Binder mutations against an acetyltransferase family protein

The target is an acetyltransferase family protein from Actinomycetes.

Target sequence: MRRAHDDAEVRSWFSHVVVPRYETWVATFGGSVVGLLALDGEELDQLYLDPAWRGRGLGDRFIALAKRRRPDGLTLWTFQVNEPARRFYERHGFAAVERTDGSRNEEREPDIRYLWRP

Starting binder: ELEREPREVRGEPGEVELININPREPGERRPSPERIRLVREALRLLLGAARRLDEAFAAYRRGDLRPSRSRAMRRESRSFREYVRRLRRR

Here is the predicted structure of the unmutated complex.
């Protein structure tokens, strides 16, 4: 599969849309970025951990941070087939409030709307 | 300078810091070299994550916590495709 965009185009989008509009936190170890959390209002828009850092509690730290930054609530979508993520979010107090058949997303995969309230 | 929420992580690996990379308010001092570097590294991580998403419904079964298509992601995908399309017409 070919790369459809250059770094400058993506950097411009990140710098002008993501960073100034979303609240963005990084996790660092030894100066290297190993994780990313981005909040768009109450929407948890991005939560990504470097694969080498999964299963080590970093996700728990990011969720605790997200709750401190949005004490009135958080929302997100996750695919229904992603059972590990569903267990993770449910363990952190998120409740499923809507299921879809996937017809409204590009992957055509069923997803679930999750909601956390304090 | 940058807002931090450091926490000790037991075992390996050692100390992990959580750092806010948002710009400060208008009129603030010049961005620090640290902020500039962290923004660039975050972008690199996000680019890698996007590539893995393109390759990998199989990959997300391996503990990928990323939210599925959010409203912001759907908007971003559409805008990005439009941006690329405009470049190719020129």

All structures and binding changes described here are computed predictions, not measurements.

What happens when the starting binder, the first reference, takes Ser68 to Phe? This helical serine touches target Phe79 and hydrogen-bonds to Trp77, Thr78 and Asp111.

Result: The predicted effect is positive, and this candidate becomes the reference. The pose shifts, placing Phe68 against target Val81 and Asn82 and pairing binder Arg51 with target Asp7. The gain may owe more to repositioning than to the ring itself.

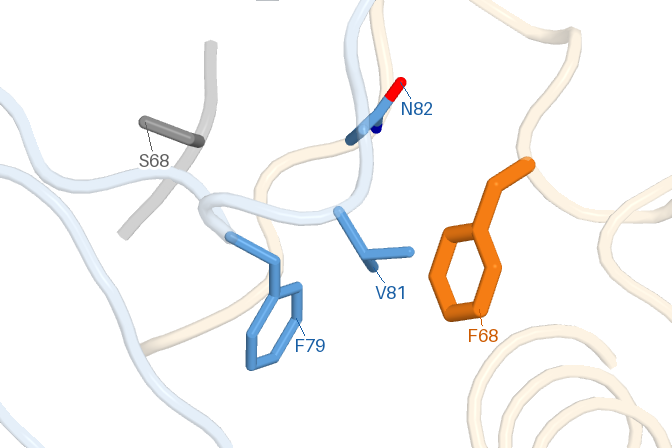
Ser68 to Phe, with the old side chain gray, the new one orange, and target Phe79, Val81 and Asn82 blue. Only one of the repeated predictions is pictured each time, with dashes for its possible hydrogen bonds; a bond that most other predictions lack is treated as absent in the text.

What does Met73 to Trp do in a loop that grazes target Leu47, Tyr48, Arg54 and Asn82?

Result: The predicted effect is neutral, so the reference stays. Tryptophan reaches target Leu49 and its backbone bonds to Asn82, with no evident net benefit.

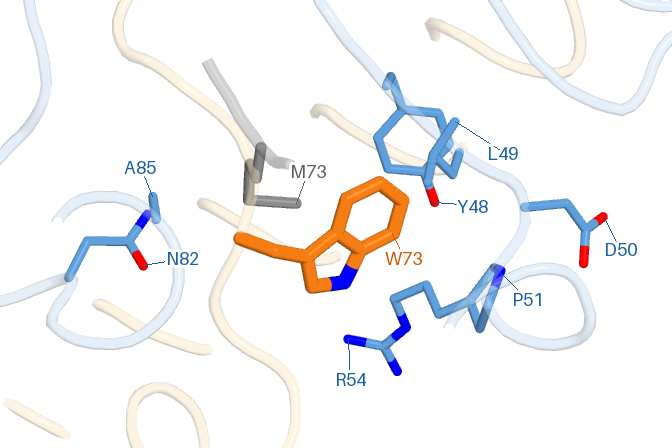
Met73 to Trp, near target Leu49 and Asn82.

How does Ala72 to Val fare at a loop position with no lasting target contact?

Result: Predicted binding is about the same, and alanine stays. Valine only brushes target Arg54, Asn82 and Ala85, probably too lightly to matter.

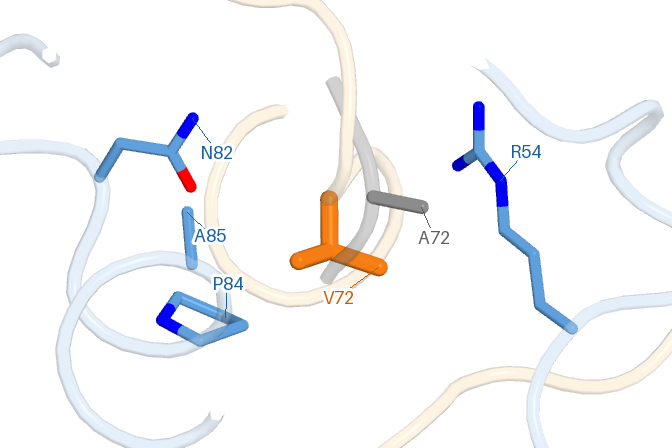
Ala72 to Val, near target Arg54, Asn82 and Ala85.

What follows from Leu18 to Val, where the strand leucine rests against target Ala27, Arg61, Phe62 and Leu65?

Result: The prediction is neutral, and leucine stays. The shorter valine meets target Trp25 and Ala27; its preference for strands may offset its reduced reach.

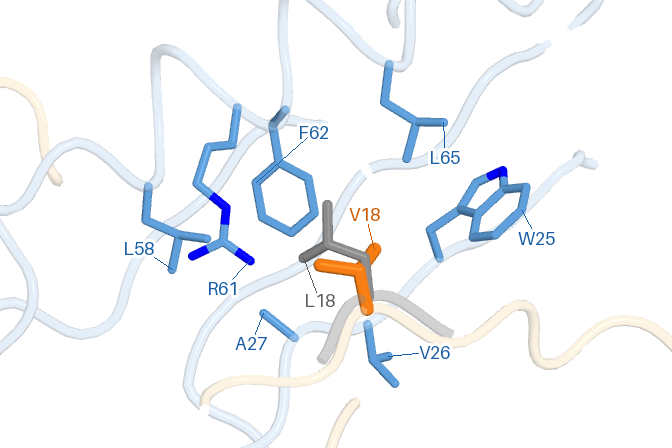
Leu18 to Val, among target Trp25, Ala27, Phe62 and Leu65.

What if Arg52 to Trp, Ser70 to Ile, Arg74 to Tyr and Ser79 to Leu come together? Arg52 hydrogen-bonds to target Tyr48, and Ser79 to target Trp13 and Tyr22; the others make glancing contact.

Result: The net predicted effect is neutral, and none is kept. Those hydrogen bonds vanish, perhaps balanced by relief of repulsion near target Arg54.

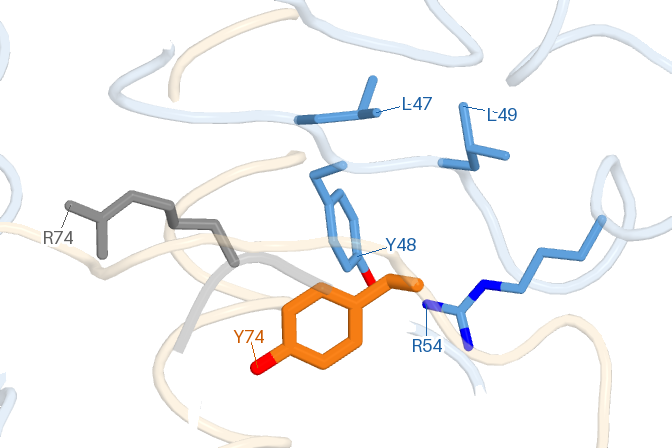
Arg74 to Tyr, near target Leu47 and Tyr48.

Does Leu65 to Phe matter at a helix position that now makes no stable target contact?

Result: The predicted effect is negligible, and leucine stays. Phenylalanine finds no partner either, which probably explains why.

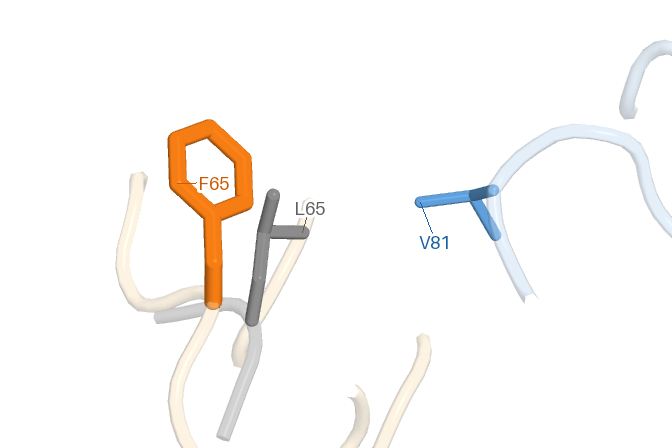
Leu65 to Phe, with target Val81.

What does Arg7 to Val do at a loop position lacking a steady target partner?

Result: The predicted effect is positive, and Val7 joins the reference. Valine lies against target Arg61, while binder residues 8 to 10 engage target Arg61, Leu58 and Gly55. Removing a positive charge may let the loop settle onto this arginine-rich surface.

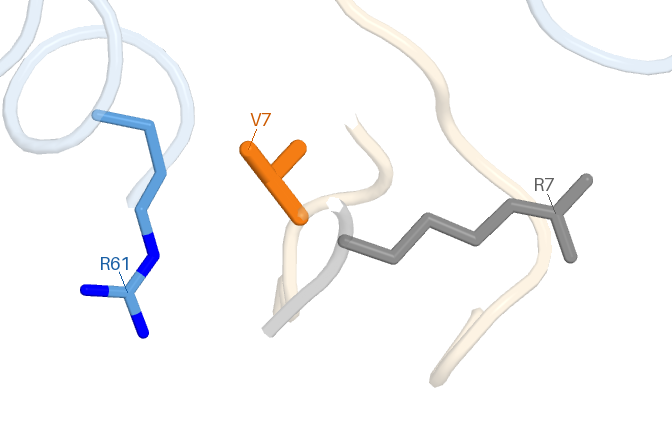
Arg7 to Val, beside target Arg61.

How does Glu76 to Ile fare, given that this loop glutamate touches target Phe79 and the similarly charged Asp111?

Result: The prediction is negative, so glutamate stays. Isoleucine contacts target His5 instead, and the distant binder Glu3 and Glu5 lose salt bridges to target Arg69 and Arg68. Glutamate may help position the binder despite the nearby like charge.

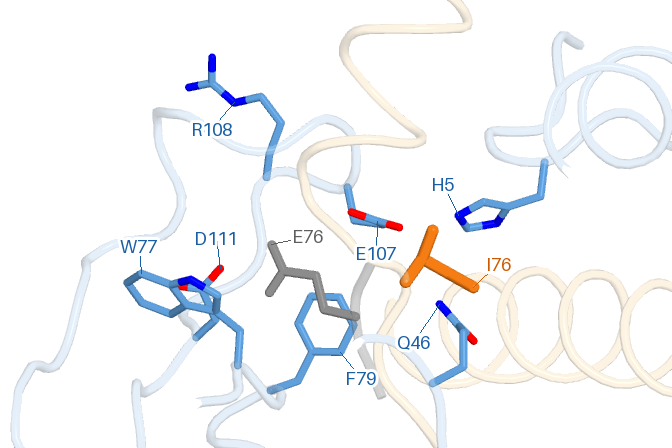
Glu76 to Ile, with target His5, Phe79 and Asp111.

What comes of combining Leu18 to Val, Ile19 to Glu, Leu38 to Ala and Met73 to Phe? Leu18 covers the patch around target Phe62, Ile19 pairs with target Val26 and touches Thr28, Leu38 skims those same residues, and Met73 meets target Leu47, Leu49 and Phe88.

Result: The predicted effect is strongly negative, and the candidate is dropped. The pose shifts, Phe73 disengages, and Glu19 keeps its backbone bond but leaves target Thr28. Lost nonpolar contact is a plausible cause, though no single mutation can be blamed.

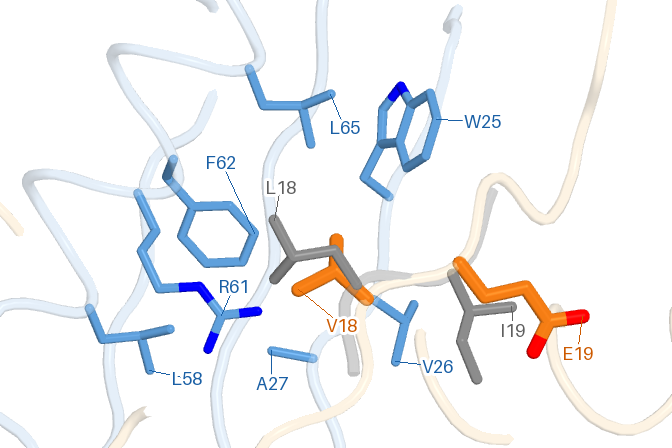
Leu18 to Val and Ile19 to Glu, with target Trp25, Val26, Ala27 and Phe62.

What about Glu41 to Ile, Leu43 to Met, Leu47 to Glu and Arg75 to His? The helical trio contacts target Val33, Phe14 and Val10 respectively, while loop Arg75 forms salt bridges with target Glu43 and Asp45.

Result: Together their predicted effect is negative, and none is kept. Glu47 pairs with target Arg11 but approaches the acidic Asp7. His75 loses the salt bridges and bonds to target Tyr89. Charge repulsion may contribute, as may the loss of the binder's Glu3 and Glu5 bridges.

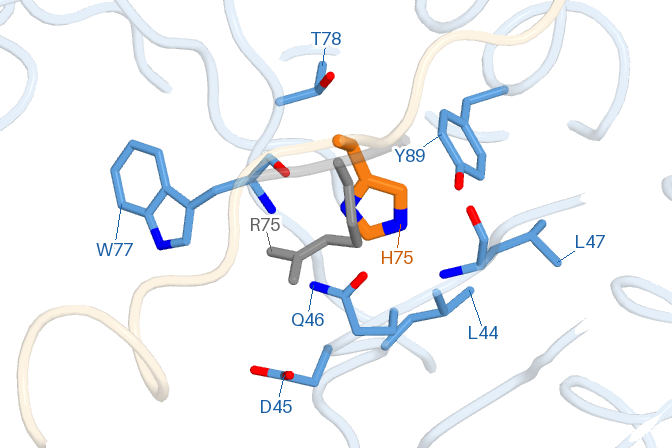
Arg75 to His, among target Asp45, Gln46, Trp77 and Tyr89.

What does Arg88 to Asn do in the last helix, where arginine pairs with target Glu9 but sits near Arg2?

Result: The prediction is neutral, and arginine stays. Asparagine holds no steady contact, so lost attraction and lost repulsion may cancel.

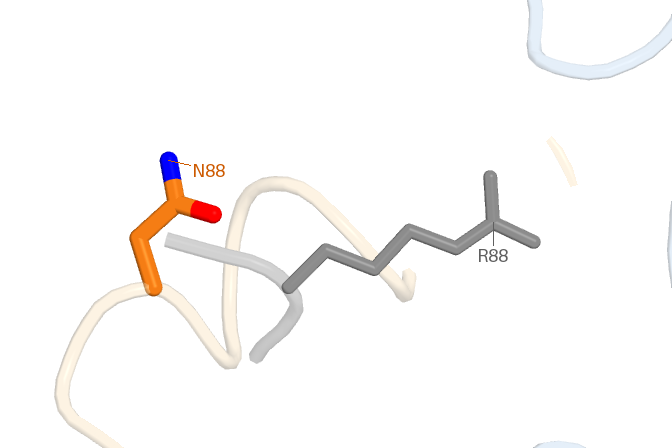
Arg88 to Asn, with no target residue close enough to draw.

How do Val9 to Tyr, Arg10 to Asn, Asp54 to Thr and Glu76 to His fare together? Val9 and Arg10 lie against target Arg56, Asp54 hydrogen-bonds to target His5, and Glu76 touches target Phe79 and Asp111.

Result: A strongly negative effect is predicted, and the reference stands. In a shifted pose, Tyr9 reaches target Phe29 and Trp53, but the other mutated residues disengage. Releasing several separate anchors at once probably accounts for the drop.

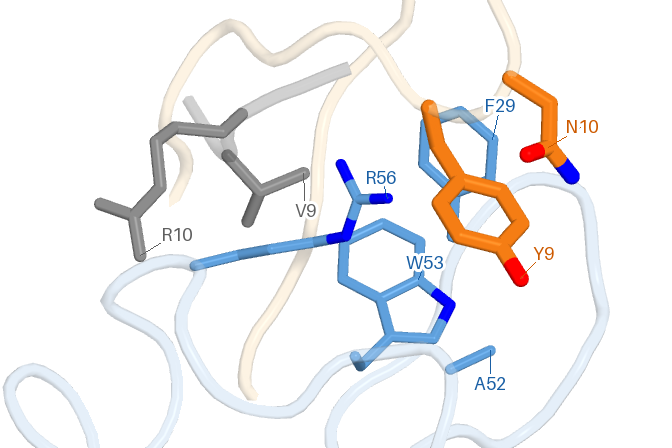
Val9 to Tyr and Arg10 to Asn, near target Phe29, Trp53 and Arg56.

What happens with Arg75 to Leu alone? Besides its salt bridges, the arginine bonds to the backbone of target Leu44, Asp45 and Trp77.

Result: The predicted effect is neutral, and arginine stays. Leucine merely grazes target Gln46; the contacts do not explain why so much can be lost so cheaply.

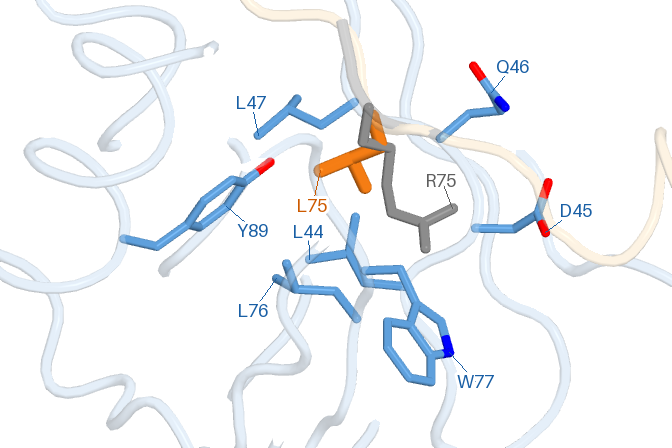
Arg75 to Leu, with target Asp45, Gln46 and Trp77.

What follows from Glu8 to Trp, Met73 to Val, Arg74 to Ala and Arg75 to Leu? These loop residues contact target Arg61, Leu47, Gln46 and Asp45 respectively, among others.

Result: The predicted effect is positive, and all four enter the reference. Trp8 keeps the backbone bond to target Arg61, Val73 bonds to target Asn82, and Ala74 makes only light contact. Leu75 now nestles against target Gln46, Leu76 and Tyr89. Since it was neutral alone, smaller neighbours may help it fit, but the credit belongs to the group.

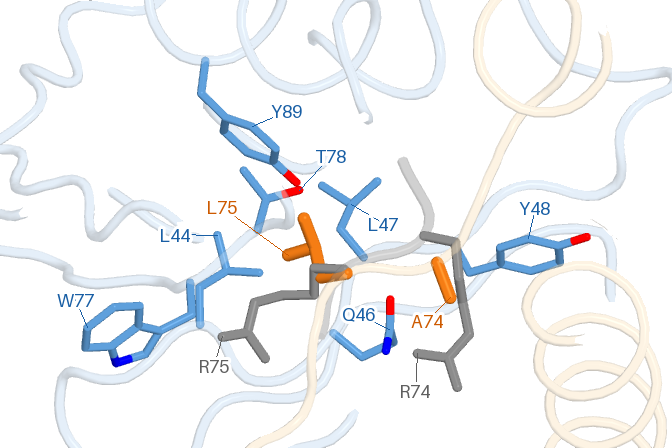
Arg75 to Leu and Arg74 to Ala, with target Gln46, Tyr48 and Tyr89.

Does Arg37 to Phe matter, given that this helical arginine bonds to the backbone of target Gly31?

Result: Predicted binding hardly moves, and arginine stays. Phenylalanine only skims target Gly31, suggesting that the bond contributes little.

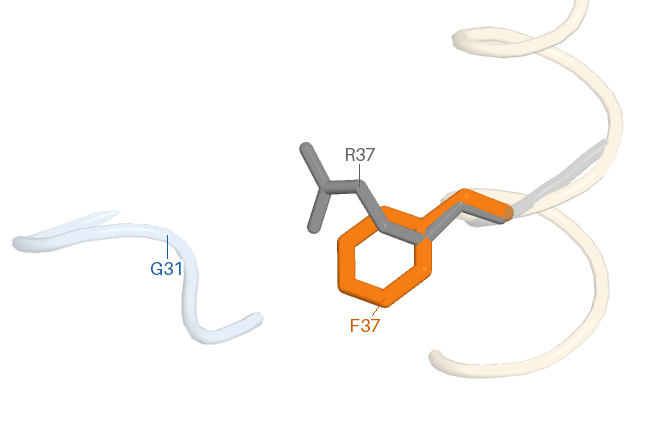
Arg37 to Phe, beside target Gly31.

What does Glu76 to Gly do, now that glutamate pairs backbones with target Trp77 and lies along Thr78, Phe79 and Asp111?

Result: The predicted effect is negative, and glutamate stays. Glycine loses these contacts, and neighbouring binder Leu75 loses its bond to target Gln46. As with isoleucine, the loop seems less well positioned, here perhaps through added flexibility.

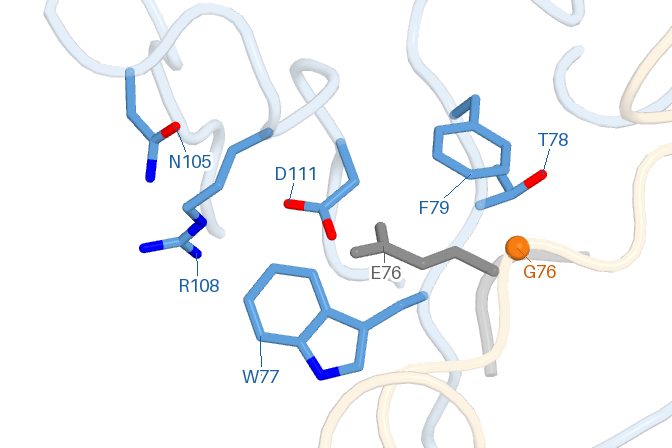
Glu76 to Gly, with target Trp77, Phe79 and Asp111.

How does Phe68 to Val fare, where the ring rests on target Val81 and Asn82?

Result: The prediction is neutral, and phenylalanine stays. Valine still touches target Val81, and binder Arg69 gains a salt bridge to target Glu83. A smaller nonpolar group appears sufficient.

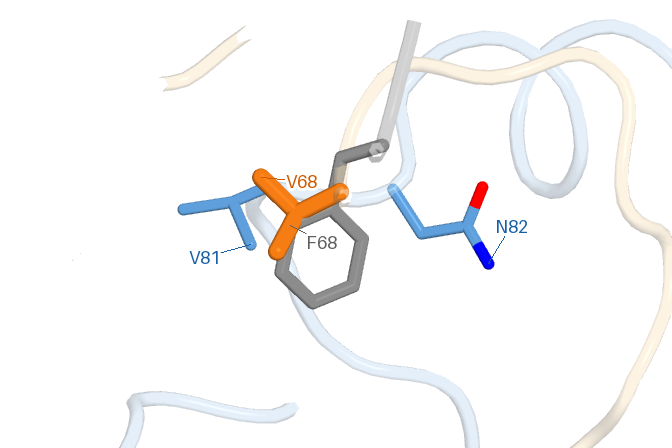
Phe68 to Val, beside target Val81 and Asn82.

What comes of Arg10 to Glu, Leu18 to Val, Leu46 to Phe and Glu76 to Arg? Arg10 bonds to target Gly55 and Arg56, Leu18 meets target Phe62, Leu46 touches target Phe14 and Leu36, and Glu76 pairs with target Trp77.

Result: The combined prediction is negative, and none is kept. Val18 and Phe46 retain nonpolar contact, but Glu10 loses the bond to target Gly55, and Arg76 trades its backbone pairing for a salt bridge to target Glu107. Replacing Glu76 is a plausible cause, though not isolated here.

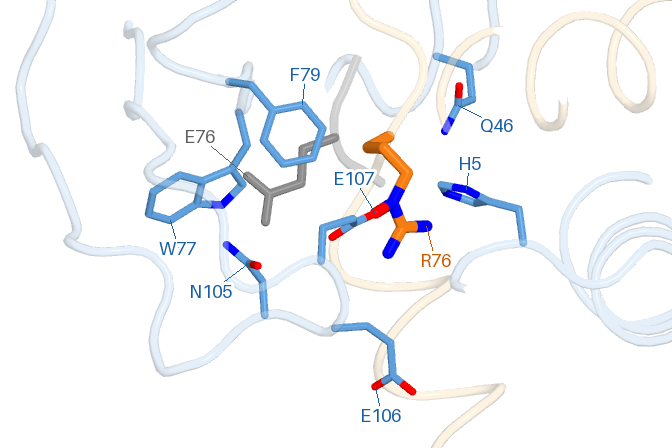
Glu76 to Arg, with target Trp77, Phe79 and Glu107.

What does Arg4 to Leu do at a strand position that only brushes target Trp25?

Result: Its predicted effect is negative, and arginine stays. Leucine makes the same faint contact, so nothing local explains the drop. Elsewhere, binder Arg10, Leu38 and Ala42 lose contacts with target Gly55, Val26 and Phe14.

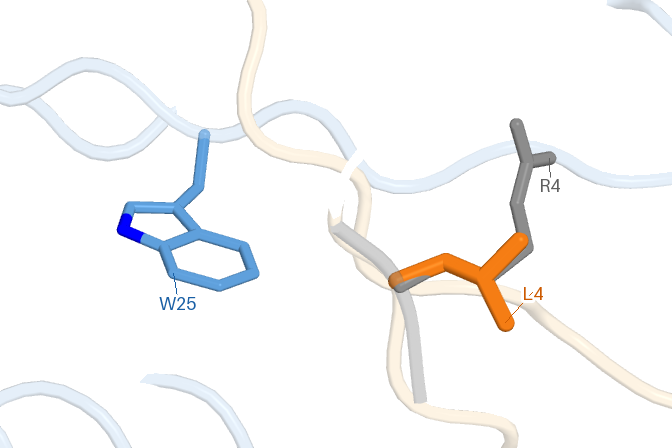
Arg4 to Leu, near target Trp25.

The best design carries Arg7 to Val, Glu8 to Trp, Ser68 to Phe, Met73 to Val, Arg74 to Ala and Arg75 to Leu. Against the start, the predicted effect is strongly positive, and the interface is modelled with confidence.

Final binder: ELEREPVWVRGEPGEVELININPREPGERRPSPERIRLVREALRLLLGAARRLDEAFAAYRRGDLRPFRSRAVALESRSFREYVRRLRRR

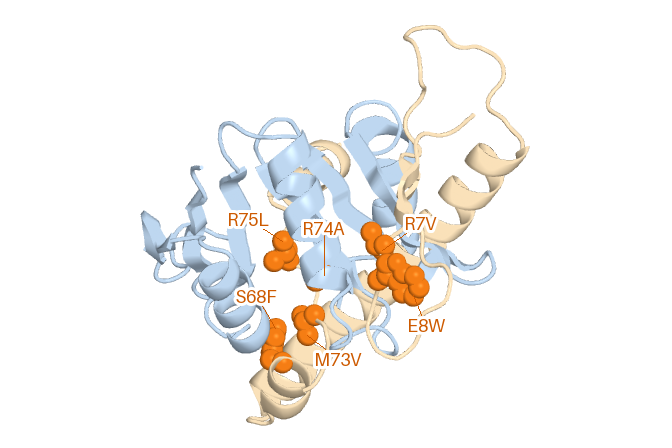
The final complex, with the target pale blue, the binder pale orange and the mutated side chains as orange spheres.

The predictions favor a binder whose residues 17, 19 and 21 pair backbones with target Thr28, Val26 and Thr24, and whose helix presents nonpolar side chains, including Leu43 and Leu46, to target Phe14. They favor valine at binder position 7 against target Arg61, a nonpolar group at 68 against target Val81, and, as a set with Trp8, compact residues at 73 and 74 beside Leu75.

They also favor keeping binder Glu76, since every candidate replacing it fares worse, and Arg4, for unclear reasons. Acidic residues at binder positions 19 and 47 and replacements at 9, 10 and 54 are best avoided, though that evidence comes only from combinations. Extra bulk at loosely engaged positions such as 65 and 72 brings no predicted gain.